# Substitutions in an antibody Fv against a uL30-like domain

The surface covered by this Fv was mostly helical, mixing leucine and valine side chains with lysines and arginines, and it took in a short adjoining loop. It belonged to the large ribosomal subunit protein uL30-like ferredoxin-like fold domain-containing protein from Boreoeutheria. All structures and binding effects were computed rather than measured, and may be mistaken.

Target sequence: MSPERLSQSVPDKHSLAFVIRMEKIEGVSLLVKSTIMKLGLKKLFSGVFVKVTPQSMRMLRTVEPYVTCGFPNLKSVRELILKRGQAKINNKTVPLTDNTVIEEHLGQFGVICLEDLIHEIAFPGKHFQQISSFLCPFHLSVARHATKNRVGFLKGMGSPGCRGDRINQLIRQLN

Starting Fv: VH: QITLKESGPTLVKPTQTLTLTCTFSGFSFSTDEVSLSWIRQPPGKALEWLASILYDDDKIYNPSLKSRLTVTKDTSKNQVVLTMTNMDPVDTATYYCARLDVDHEIYWGQGTLVTVSS VL: DIQMTQSPSSLSTSVGDRVTITCRASQDIYPFLAWYQQKPGKAPKLLIYDATSLQSGVASRFSGSGSGTDFTFTISSLQPEDVATYFCQQDRTGRWTFGQGTKLEIK

Numbering is sequential along each chain. Binder residues are marked VH or VL, and all others belong to the target. Each mutant was compared with the parent sequence, meaning the best design up to that point.

## 1. VH Leu54Trp

The VH Leu54Trp substitution seemed to hurt predicted binding badly. In CDR-H2, the leucine had rested against target Leu30 and Lys33. With tryptophan, the Fv could not be placed reliably on the target, perhaps because the large ring did not fit against the helix. Leucine was kept.

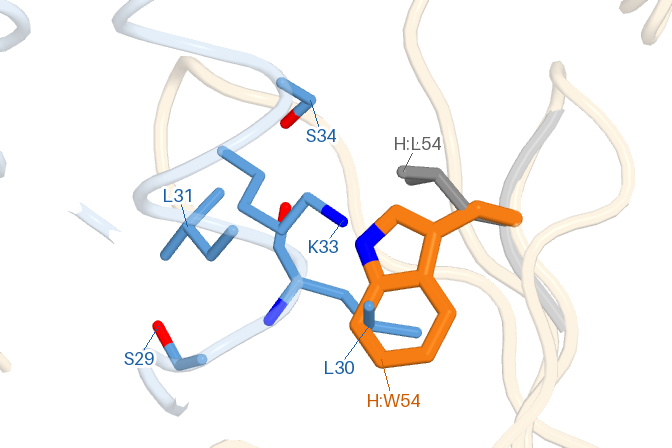
VH Leu54Trp laid onto the parent's pose near Leu30 and Lys33, with the old side chain gray, the new one orange and target residues blue. Throughout, dashed lines are the polar contacts of just the one model drawn; the discussion ignores those that don't recur across predictions.

## 2. VL Gly94Tyr

VL Gly94Tyr was expected to come out far behind the parent sequence. This CDR-L3 glycine had only grazed target Val28, Ser29 and Leu30, and the mutant gave no trustworthy model of the complex. There was probably too little room beside the target loop for an aromatic ring, and glycine stayed.

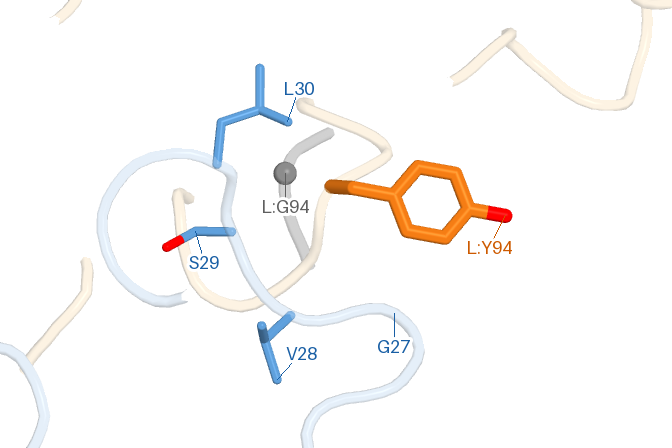
VL Gly94Tyr with target Gly27, Val28, Ser29 and Leu30.

## 3. VH Val102His

Under VH Val102His, computed affinity fell sharply. The CDR-H3 valine had nestled against target Ser34, Thr35 and Lys38, whereas the histidine mutant had no dependable binding position. A larger, more polar ring may have been a poor match for a space that suited a compact hydrophobic group. The substitution was dropped.

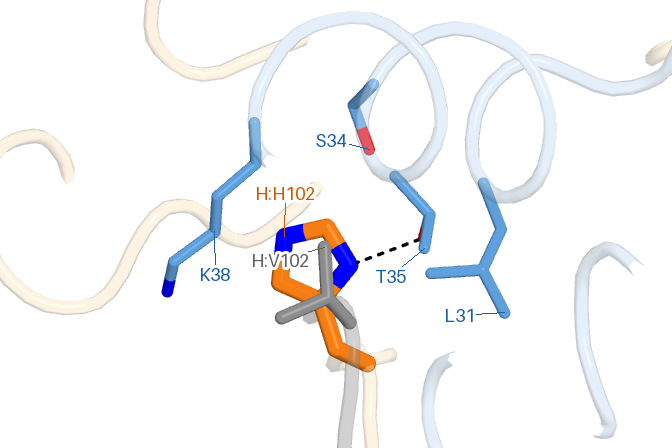
VH Val102His with target Leu31, Ser34, Thr35 and Lys38.

## 4. VH Asp103Thr

Carrying VH Asp103Thr, the Fv was predicted to attach more firmly. The CDR-H3 aspartate had touched target Gln55 and hydrogen-bonded to it. Threonine kept the contact but traded that bond for a backbone hydrogen bond with Arg58. Elsewhere, VL Tyr49 came against Arg58 and VL Pro31 against Arg5. A small neutral side chain may have let the Fv settle better on this helix, and the mutant became the parent sequence.

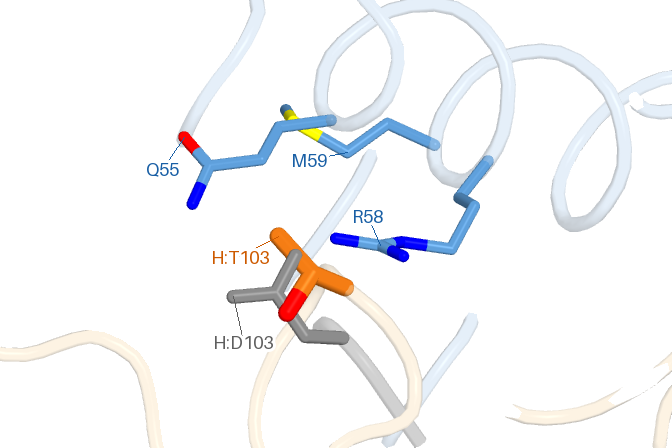
VH Asp103Thr with target Gln55, Arg58 and Met59.

## 5. VL Pro31Arg

The substitution was VL Pro31Arg, and the modelled hold on the target was tighter. In CDR-L1, proline had lain against target Arg5 and Pro65. Arginine instead formed a salt bridge with Glu64, which apparently outweighed the nearby positive charge of Arg61. VL Tyr30 took over contact with Pro65 and VL Asp50 gained a backbone hydrogen bond with Arg61, while VH Ser35 lost touch with Leu30. The arginine was carried forward.

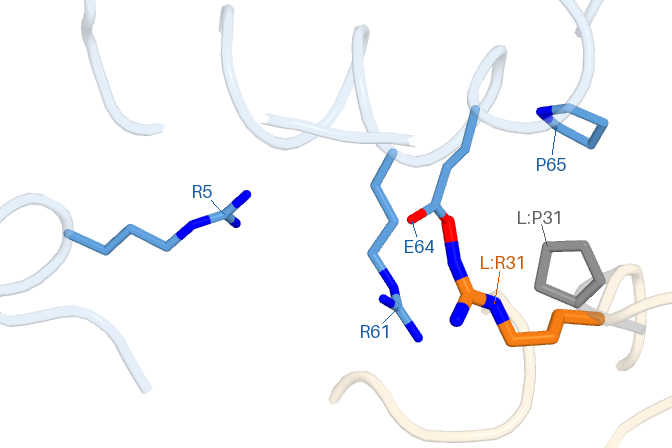
VL Pro31Arg with target Arg5, Arg61, Glu64 and Pro65.

## 6. VH Ile60Arg

The VH Ile60Arg substitution appeared to help predicted binding. The CDR-H2 isoleucine had offered only nonpolar contact with target Leu30. Arginine preserved this and added a hydrogen bond to the backbone of Val28, plausibly because it combines a long hydrocarbon stem with a tip that donates hydrogen bonds. VH Asp58 also met Leu30, and VL Asp50 hydrogen-bonded to Thr62. This mutant became the parent sequence.

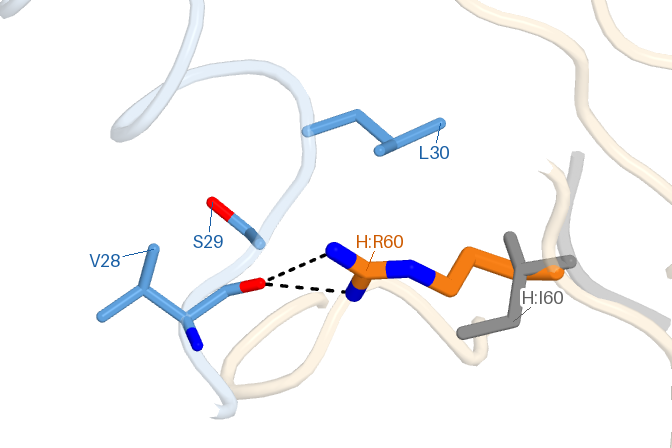
VH Ile60Arg with target Val28, Ser29 and Leu30.

## 7. VL Ser53Gln

VL Ser53Gln was expected to finish about level with the parent sequence. The CDR-L2 serine had hydrogen-bonded to target Arg61, while glutamine simply leaned on it. Hydrogen bonds from VL Tyr30 to Glu64 and from VL Asp50 to Thr62 also disappeared. The contacts did not explain why these losses cost so little. Serine was retained.

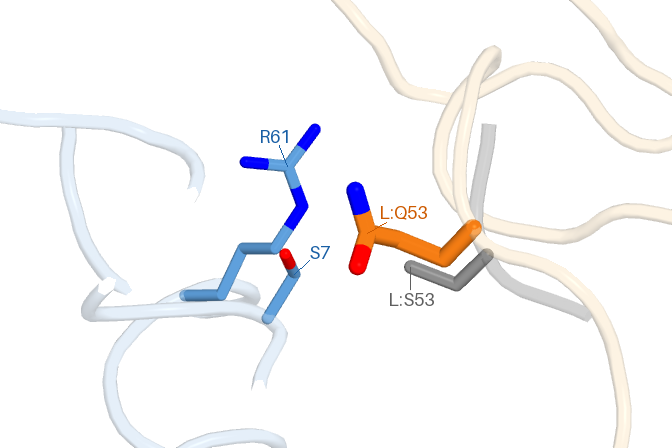
VL Ser53Gln with target Ser7 and Arg61.

## 8. VH Arg60Tyr

Under VH Arg60Tyr, predicted affinity went down. Tyrosine still covered target Leu30 but lacked the hydrogen bond to the Val28 backbone. Surrounding contacts shifted: VH Ser52 replaced VH Asp58 at Leu30, VH Glu33 replaced VH Tyr55 at Ser34, VL Asp91 reached Ser29, and VL Asp50 lost its bond to Thr62. The missing hydrogen bonds were a likely cause, and arginine stayed.

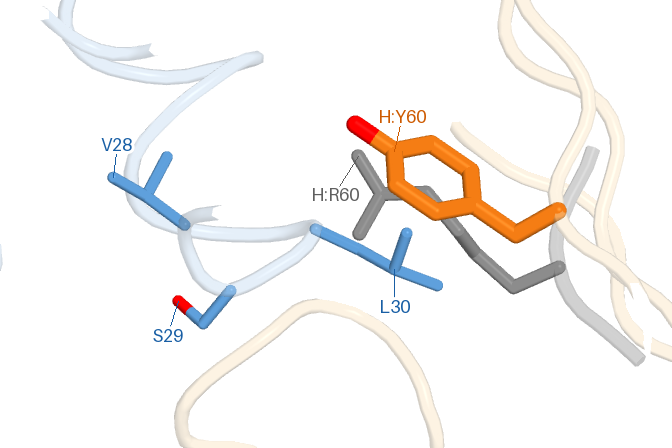
VH Arg60Tyr with target Val28, Ser29 and Leu30.

## 9. VH Ile53Tyr

With VH Ile53Tyr, the Fv was computed to attach less firmly. The isoleucine had only brushed target Leu30, and tyrosine made no consistent contact. The effect was probably indirect, through a reshaping of CDR-H2: VH Arg60 came near the similarly charged Lys33, and VH Asp58 left Leu30. VL Tyr49 also parted from Arg58. The parent sequence was unchanged.

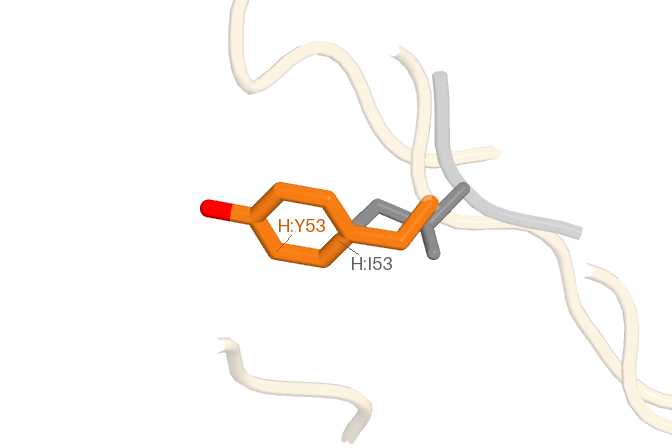
VH Ile53Tyr, with no target residue near enough to be drawn.

## 10. VL Ser53Thr

The substitution was VL Ser53Thr, and the predicted hold was neither noticeably tighter nor looser. Although threonine also has a hydroxyl, it only skimmed target Arg61 where serine had made a hydrogen bond, and VL Tyr49 lost contact with Arg58. This suggested that the serine's bond contributed little. The mutant was not taken forward.

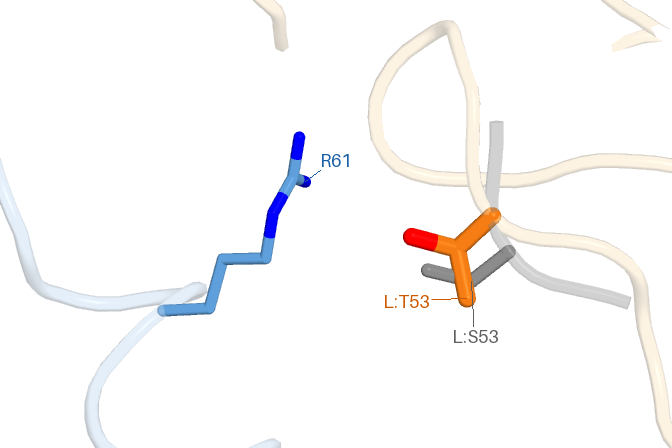
VL Ser53Thr with target Arg61.

## 11. VL Ser53Pro

The VL Ser53Pro substitution seemed to do almost nothing to modelled binding. Proline sat against target Arg61 without serine's hydrogen bond, and VL Arg31 no longer rested on that residue. Tolerance of even a rigid ring implied an undemanding position. Serine remained in the parent sequence.

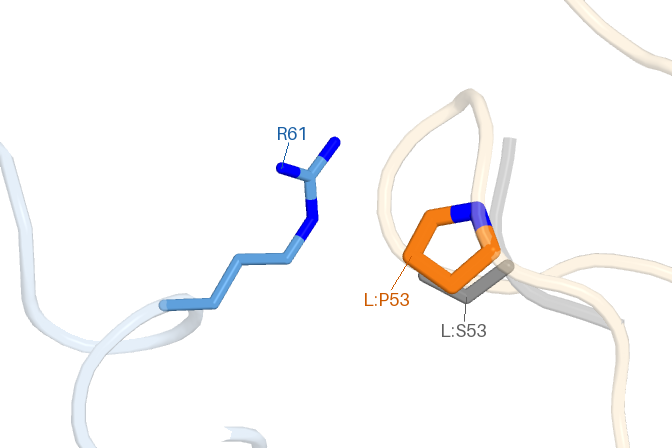
VL Ser53Pro with target Arg61.

## 12. VH Glu33Asp

VH Glu33Asp was predicted to come out roughly even with the parent sequence. At this CDR-H1 position, both acids touched target Lys38 and formed a salt bridge with it. The flexible lysine presumably accommodated the shorter side chain. Glutamate was kept.

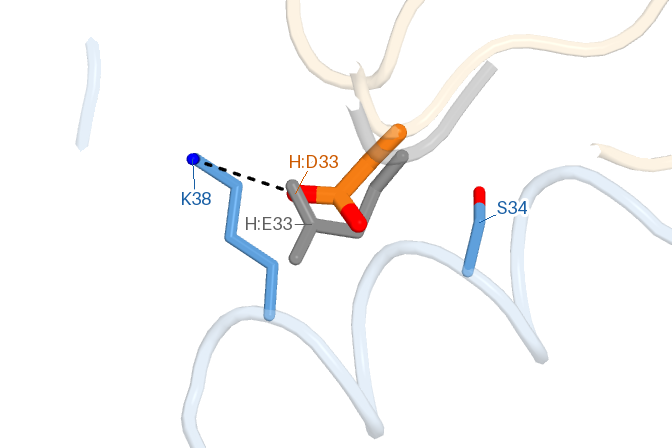
VH Glu33Asp with target Ser34 and Lys38.

## 13. VH Arg60Ser

Under VH Arg60Ser, expected affinity dropped steeply. Serine made no hydrogen bond to the target's Val28 backbone and scarcely reached Leu30. VH Asp58 also lost Leu30, and VL Asp50 lost its bond to Thr62. Giving up the nonpolar contact as well as the backbone bond could explain why the penalty exceeded that for tyrosine. The substitution was discarded.

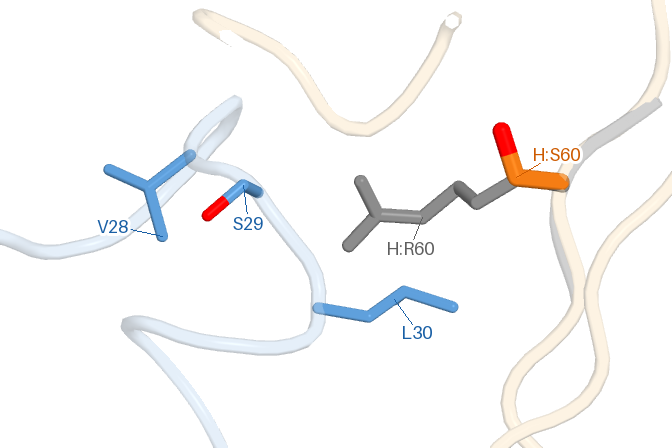
VH Arg60Ser with target Val28, Ser29 and Leu30.

## 14. VH Arg60Trp

Carrying VH Arg60Trp, the Fv was modelled as attaching less firmly. Tryptophan maintained contact with target Leu30 but not the bond to the Val28 backbone. VH Ser52 gained contact with Leu30, and VL Asp91 touched Ser29 and hydrogen-bonded to the Leu30 backbone, while VH Tyr55 left Ser34 and VH Asp58 left Leu30. As with tyrosine, bulk appeared to replace only part of arginine's role, and arginine was retained.

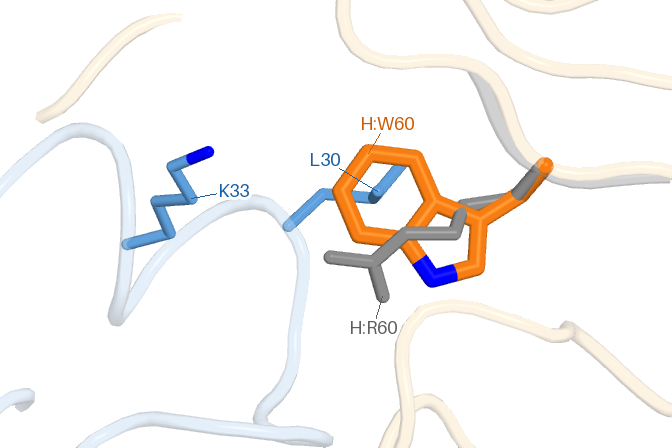
VH Arg60Trp with target Leu30 and Lys33, the parent Fv laid onto the mutant's pose.

## The best design and what the target favored

The best design combined VH Asp103Thr, VL Pro31Arg and VH Ile60Arg. It was predicted to bind far better than the starting Fv, and its interface was modelled with confidence.

Final Fv: VH: QITLKESGPTLVKPTQTLTLTCTFSGFSFSTDEVSLSWIRQPPGKALEWLASILYDDDKRYNPSLKSRLTVTKDTSKNQVVLTMTNMDPVDTATYYCARLDVTHEIYWGQGTLVTVSS VL: DIQMTQSPSSLSTSVGDRVTITCRASQDIYRFLAWYQQKPGKAPKLLIYDATSLQSGVASRFSGSGSGTDFTFTISSLQPEDVATYFCQQDRTGRWTFGQGTKLEIK

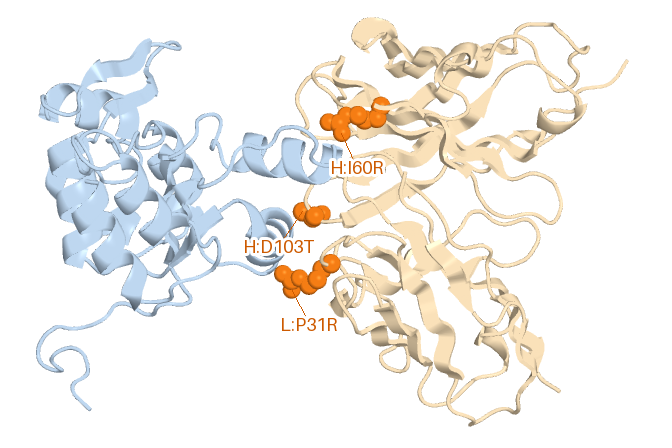
The whole final complex, with the target pale blue, the Fv pale orange and the side chains that differ from the start as orange spheres.

The predictions favored arginine at VH 60, where it could both lie against target Leu30 and hydrogen-bond to the Val28 backbone. Isoleucine and the aromatic rings supplied only the first interaction, and serine essentially neither. They also favored arginine over proline at VL 31, opposite Glu64, and threonine over aspartate at VH 103, beside Gln55. Either acid served at VH 33 to pair with Lys38, and VL 53 accepted serine, glutamine, threonine or proline about equally.

Along the target stretch from Val28 to Lys38, the predictions favored keeping leucine at VH 54, valine at VH 102 and glycine at VL 94. The substitutions to avoid were bulky rings at those positions, tyrosine at VH 53 despite its marginal contact with the target, and a short side chain at VH 60.